# Tuning a minibinder against a Clostridioides difficile repeat protein

The target is a tetratricopeptide repeat protein from Clostridioides difficile, or possibly one domain of it: MNFDGFPGYSDTTYNALDSINKSLKYLDKNDSDYKKNASNIYNLKGVILMFHKRFDEAQQYLNKALYFNKDNEDPKYNLNTIKNI

The starting design is a 94-residue, three-helix minibinder: SEEQIREKIRSNIFLLKAQINVGEEIIEKKDNPEIKRVVDRMKKQLEKFEKLLKKNPDPKVILAVLKKVGEPAEKQMQRFIHKALEELLIKEKK

Predicted structure:
Amino acid sequence: MNFDGFPGYSDTTYNALDSINKSLKYLDKNDSDYKKNASNIYNLKGVILMFHKRFDEAQQYLNKALYFNKDNEDPKYNLNTIKNI
Amino acid sequence: SEEQIREKIRSNIFLLKAQINVGEEIIEKKDNPEIKRVVDRMKKQLEKFEKLLKKNPDPKVILAVLKKVGEPAEKQMQRFIHKALEELLIKEKK
């Protein structure tokens, strides 16, 4: 059984955005958890963009996280944080 | 199928790495012991997973381990991120 192509954490260094984009690339659309996982990854993308004060971009991805899972409370919370800045 | 299980394992590894790297960027700019502890926990989980892969276990076992140890850490990370972003972006006003 081969899980090749996924070196250990110490083998590669990625910034958060590169790591998030790679995670999106490898999402399995046939997974029953696909929408939940996509929502969580887009929320993470929104989070790191907020941290870098790129609020318009962050808002786009937080809304995309809600598109994939309307019940995800994390992007709701983060959108409210942006609103109160 | 076994291919579907391998794809789920790949996805979970990349998701875990993404969460670690987000946490590391946050603590790099502003020290945060709560986020650092979860990052360290997630790194240990990833190392444990890599050791399991070298023993060549059943892919269903690997996926169960990933899910069992990943979900609580993900929820804790999100709560600490919410606090950190509010403190950074709202409560540290000038």

The site is mostly helical. Binder helix 1 runs past the target's F6, S19, Y26 and an acidic loop carrying D28 and D31. Helix 2 meets target F3 and Y9, while helix 3 covers target D74, Y77 and a hydrophobic patch of V47, M50, F51, F55 and I85.

All structures and binding outcomes here are computed predictions, not measurements. Each mutant is built on the reference, the best design so far, and its replacements are kept only if it improves on that design.

## 1. I9S/P59L

Does I9S/P59L sacrifice binding strength? No, predicted strength is preserved. Serine rests against target F3, which isoleucine only grazed, and leucine reaches target M1 from helix 3. These contacts at the target's N-terminus bring no clear gain, so the starting design remains the reference.

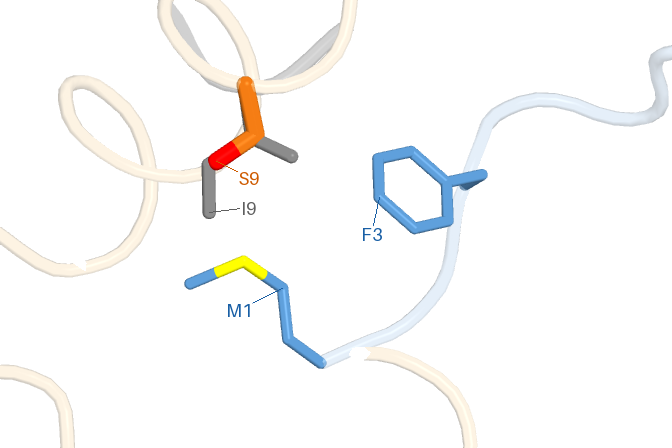
I9S beside target M1 and F3, with the old side chain gray, the new one orange and target residues blue. Only one of the repeated predictions is pictured each time, with dashes for its possible hydrogen bonds; the description keeps to bonds found in a majority of the models.

## 2. F14E/H82P

How does F14E/H82P affect the bound state? The modelled complex is destabilised. Glutamate hydrogen-bonds to target S19 but loses phenylalanine's contact with target F6. Proline keeps target Y77 but leaves D74, and the binder shifts. Either the lost aromatic ring or a proline disrupting helix 3 could be responsible.

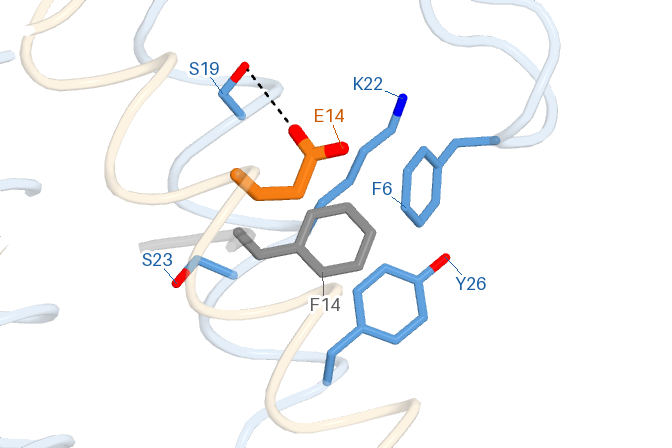
F14E among target F6, S19, K22, S23 and Y26.

## 3. V22K/Q78Y

Good or bad for binding: V22K/Q78Y? Very bad, the prediction says. No reliable arrangement emerges, so the new contacts are unknown. In the reference, binder V22 lies near the target's hydrophobic I20, L44 and V47, probably a poor home for a charge. Tyrosine also replaces a glutamine that hydrogen-bonds to target N43.

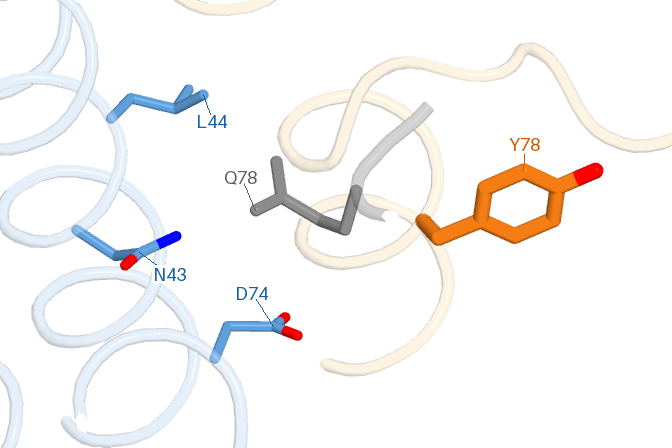
Q78Y laid onto the reference pose, near target N43, L44 and D74.

## 4. Q78R/E86A

Does Q78R/E86A cost binding strength? Yes, predicted strength falls. Arginine forms a salt bridge with target D74 but gives up the hydrogen bond to N43. Alanine touches target Y77 and T81 without glutamate's hydrogen bond to Y77. The new charge pair apparently cannot cover the losses.

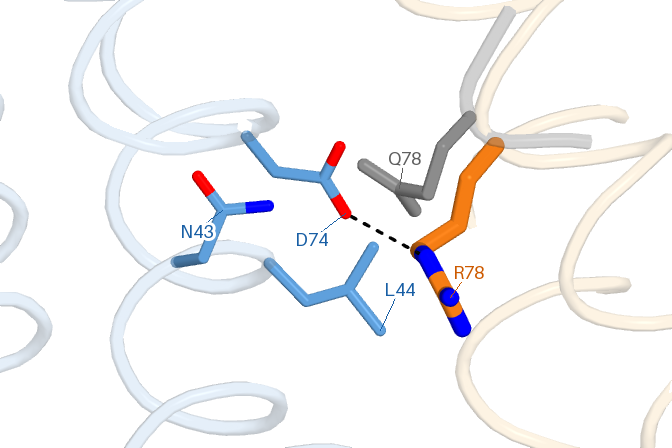
Q78R with target N43, L44 and D74.

## 5. I26L/L89K

What does I26L/L89K do to the bound state? It is strongly destabilised in the model. Position 26 still meets target F51. Binder L89, however, nestled among target M50, K53, F55 and I85, whereas lysine only brushes I85. The likelier culprit is this positive charge, facing a greasy patch with a lysine of its own.

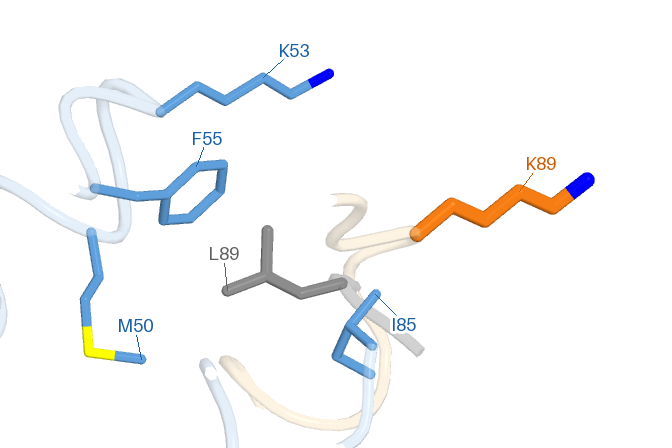
L89K with target M50, K53, F55 and I85.

## 6. R10E/P59V

Is R10E/P59V good or bad for binding? Bad, by prediction. Position 59 has no stable target contact before or after. Position 10 moves from target F6 to Y26, and the shifted binder loses hydrogen bonds to target S19. The charge reversal may unsettle helix 1.

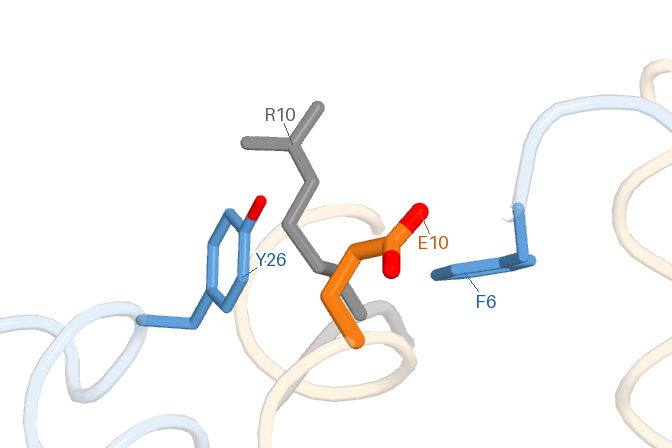
R10E with target F6 and Y26.

## 7. K8L/K43M

Does K8L/K43M weaken binding? No, computed strength holds. Leucine trades a salt bridge with target D31 for simple contact with D28 and D31, while methionine lies against target Y9 as lysine did. Neither positive charge seems essential.

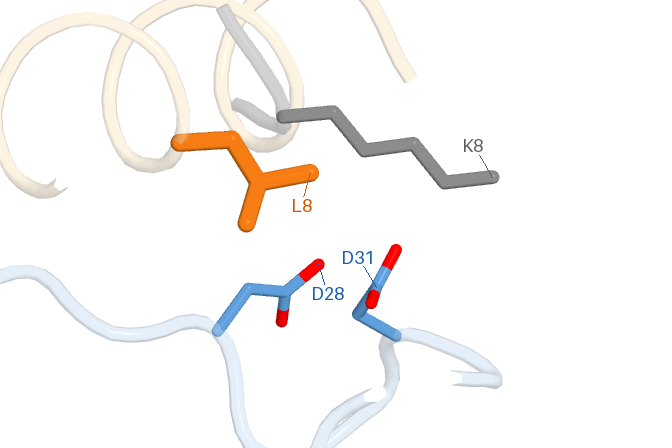
K8L beside target D28 and D31.

## 8. R10Y/L89M

How would you characterise the impact of R10Y/L89M? The predicted bound state is destabilised. Tyrosine keeps target F6 and adds Y26, while methionine keeps target F55 and I85 but loses M50 and K53. The binder also shifts, and either replacement could be at fault.

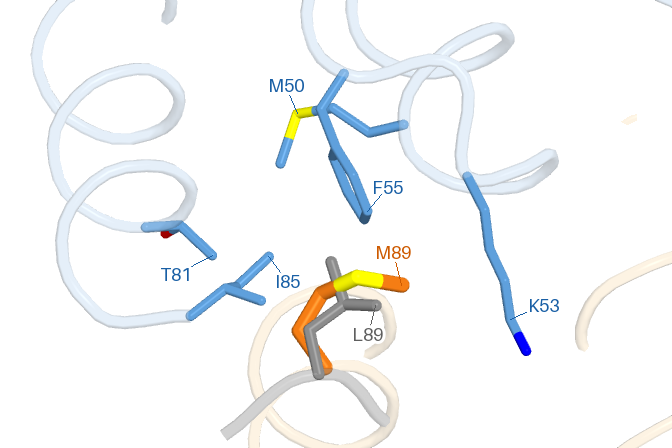
L89M among target M50, K53, F55, T81 and I85.

## 9. E7R/N21D

Good or bad for binding: E7R/N21D? Good, in the prediction, and this mutant becomes the reference. Binder E7 sat close to the target's negative D28, and arginine turns that likely repulsion into a salt bridge. Aspartate retains the hydrogen bond to target S19 and adds contact with Y14 and N15. Both helix 1 replacements plausibly help, but their effects cannot be separated.

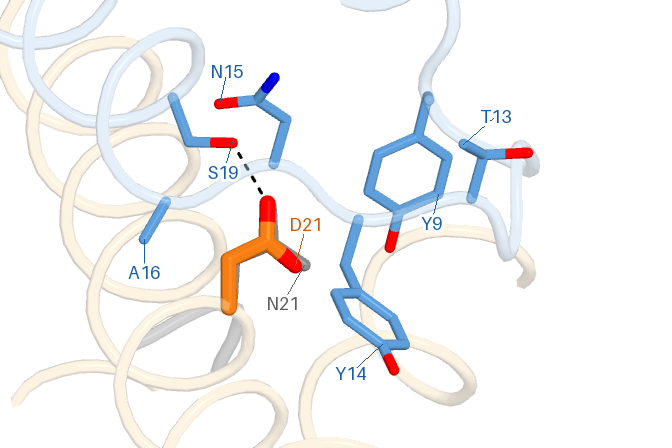
N21D with target Y14, N15, A16 and S19.

## 10. L53E/L88Y

Does L53E/L88Y sacrifice binding strength? No, it is expected to stay about level. Glutamate loses leucine's contact with target F6, while tyrosine keeps target F51 and extends to K53. The changes may cancel, or each may matter little.

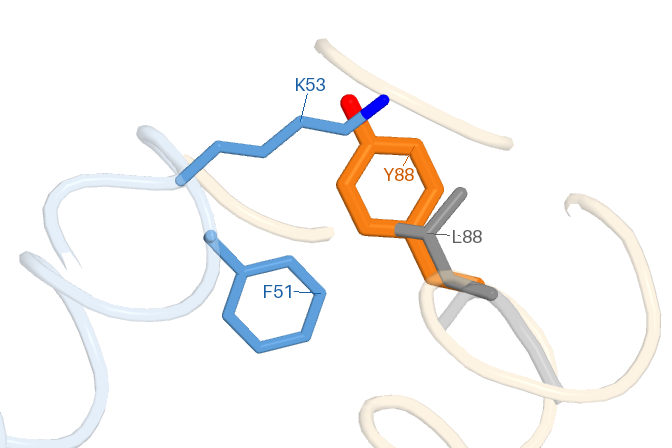
L88Y beside target F51 and K53.

## 11. N56Q/L89F

How does the bound state respond to N56Q/L89F? Its modelled stability is essentially unaltered. Binder loop position 56 still has no lasting target contact. Phenylalanine reaches target M50, K53, F55 and I85 just as leucine does, suggesting that this patch accepts another hydrophobic shape if it stays covered.

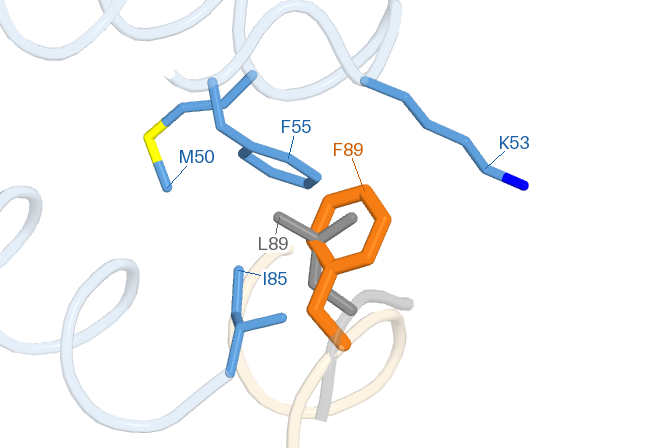
L89F with target M50, K53, F55 and I85.

## 12. K17Q/Q78E

Does K17Q/Q78E help or hurt? It hurts predicted binding. Position 17 only skims the target either way. Glutamate at 78 preserves the hydrogen bond to target N43 but puts a negative charge beside D74, making repulsion the likeliest explanation.

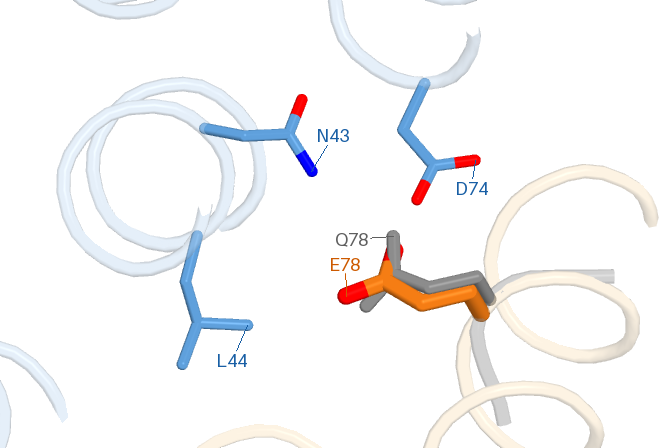
Q78E near target N43, L44 and D74.

## 13. A18Y/I62L

Does A18Y/I62L give up binding strength? Yes, predicted strength drops sharply. Position 62 stays off the interface. Alanine fits against target S19 and I20, and tyrosine also reaches S23, I41 and L44, but salt bridges to target D28 and K36 disappear elsewhere. Despite touching more, the ring may be too bulky for the helices to seat well.

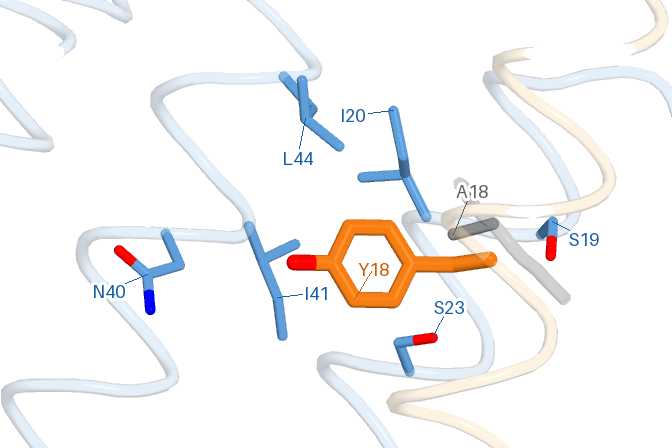
A18Y among target S19, I20, S23, I41 and L44.

## 14. K17N/L53F

What is the impact of K17N/L53F on the bound state? Computed stability is about the same. Asparagine, like lysine, makes only glancing contact near target S19. Phenylalanine keeps target F6 and adds F3, an aromatic grouping with no evident payoff.

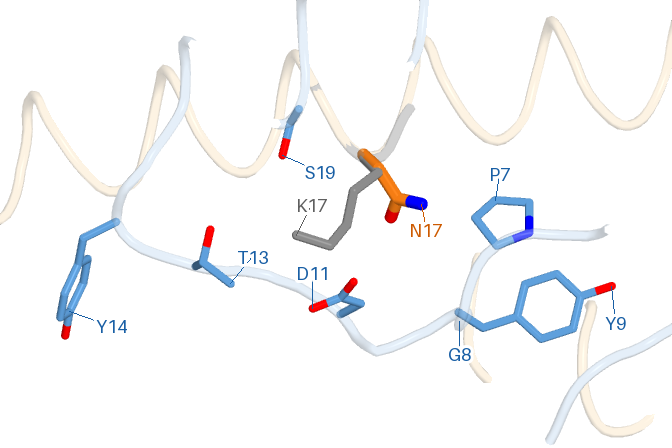
K17N near target P7, G8, Y9 and S19.

## 15. D21Y/E86A

Good or bad for binding: D21Y/E86A? Neither, according to the prediction. Tyrosine swaps the hydrogen bond to target S19 for one to the T13 backbone, and alanine loses the bond to target Y77. The binder shifts, and its new contacts may offset the lost ones.

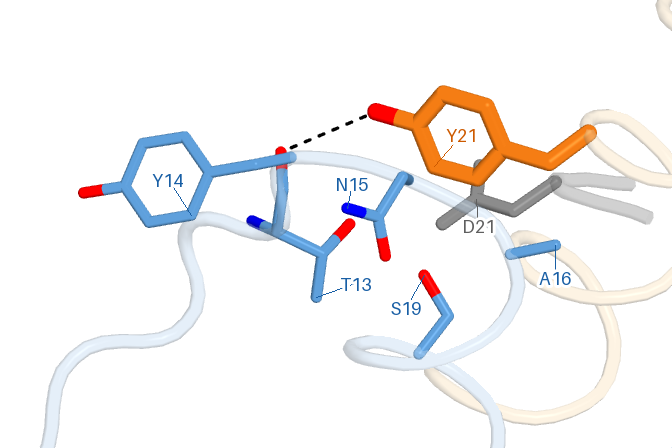
D21Y with target T13, Y14, N15, A16 and S19.

## 16. L53F/E86A

Does L53F/E86A sacrifice binding strength? Yes, modelled binding weakens. Position 53 now meets target M1 and F3 instead of F6. Alanine again drops the hydrogen bond to target Y77, and binder Q78 loses its bond to target N43. Each replacement has appeared in a neutral mutant, so the accompanying changes seem to matter.

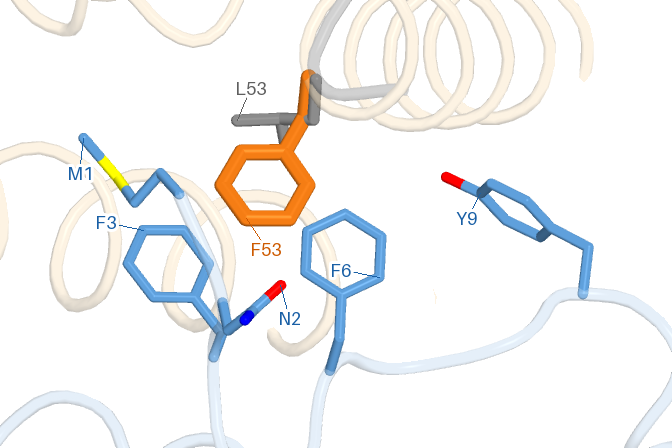
L53F near target M1, F3, F6 and Y9.

## 17. N56K/E86L

How does N56K/E86L affect the bound state? It is predicted to be destabilised. Lysine only grazes target M1 and N2. Leucine leaves target Y77, glutamate's hydrogen-bond partner, and nearby binder L89 slips off target M50 and K53. This suggests a looser hold at the end of helix 3.

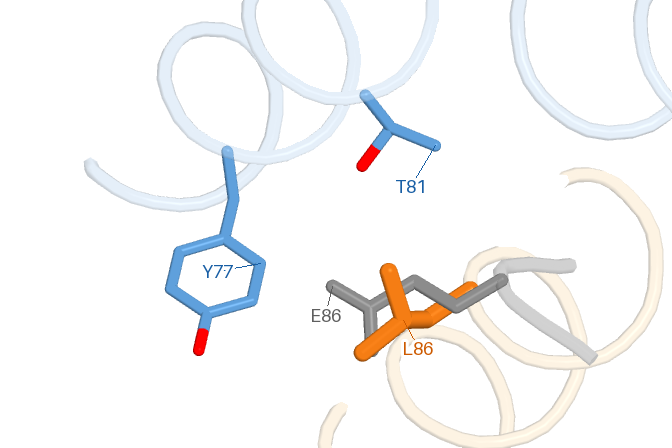
E86L beside target Y77 and T81.

## 18. G70K/R79K

Is G70K/R79K good or bad for binding? Good, in the model, and it becomes the reference. Neither position steadily touches the target before or after, so direct contacts do not explain the gain. Replacing glycine may stiffen helix 3, though neither replacement is tested alone. Elsewhere, binder V22 settles against target I20 and L44, while some salt bridges to the acidic loop disappear, including that of binder R7.

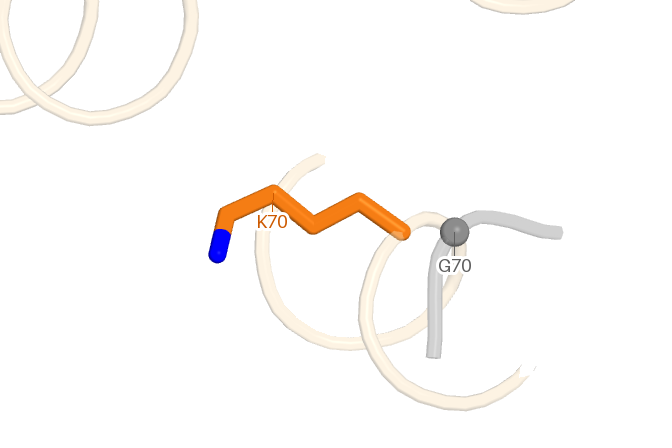
G70K, with no target residue close enough to be drawn.

## What this target wants from a binder

The best design overall carries E7R/N21D/G70K/R79K and has a confidently predicted interface: SEEQIRRKIRSNIFLLKAQIDVGEEIIEKKDNPEIKRVVDRMKKQLEKFEKLLKKNPDPKVILAVLKKVKEPAEKQMQKFIHKALEELLIKEKK

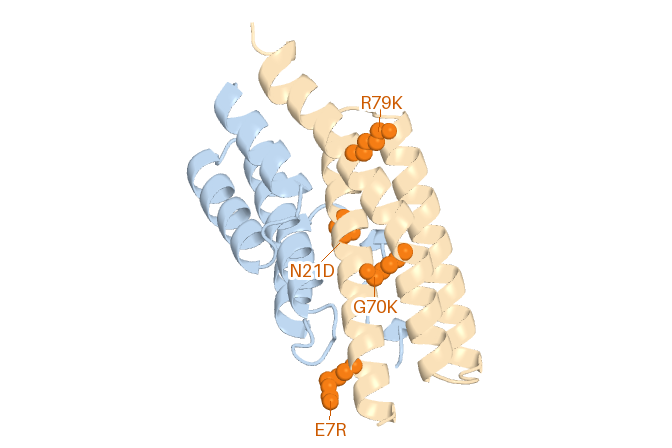
The final complex, with the target pale blue, the binder pale orange and side chains that differ from the start as orange spheres.

Helices 1 and 3 carry most of the interface. Because replacements come in pairs, preferences at single positions are inferences.

On binder helix 1, the predictions favor an aromatic F14 against target Y26, a small A18 against S19 and I20, and a hydrophobic V22 near L44. They also favor arginine over glutamate at binder position 7, near the acidic loop, together with a hydrogen-bonding aspartate at 21.

On binder helix 3, they favor a neutral, polar Q78 between target N43 and D74, and generally an E86 that hydrogen-bonds to target Y77. Position 89 suits leucine or phenylalanine, covering target M50, K53, F55 and I85. Lysines at 70 and 79 are favored as a pair, though they lie off the interface.

The predictions argue against charge at binder positions 14, 22, 78 or 89, bulk at 18 and proline at 82. Both mutants that replace binder R10 also fare worse, so that arginine is best kept.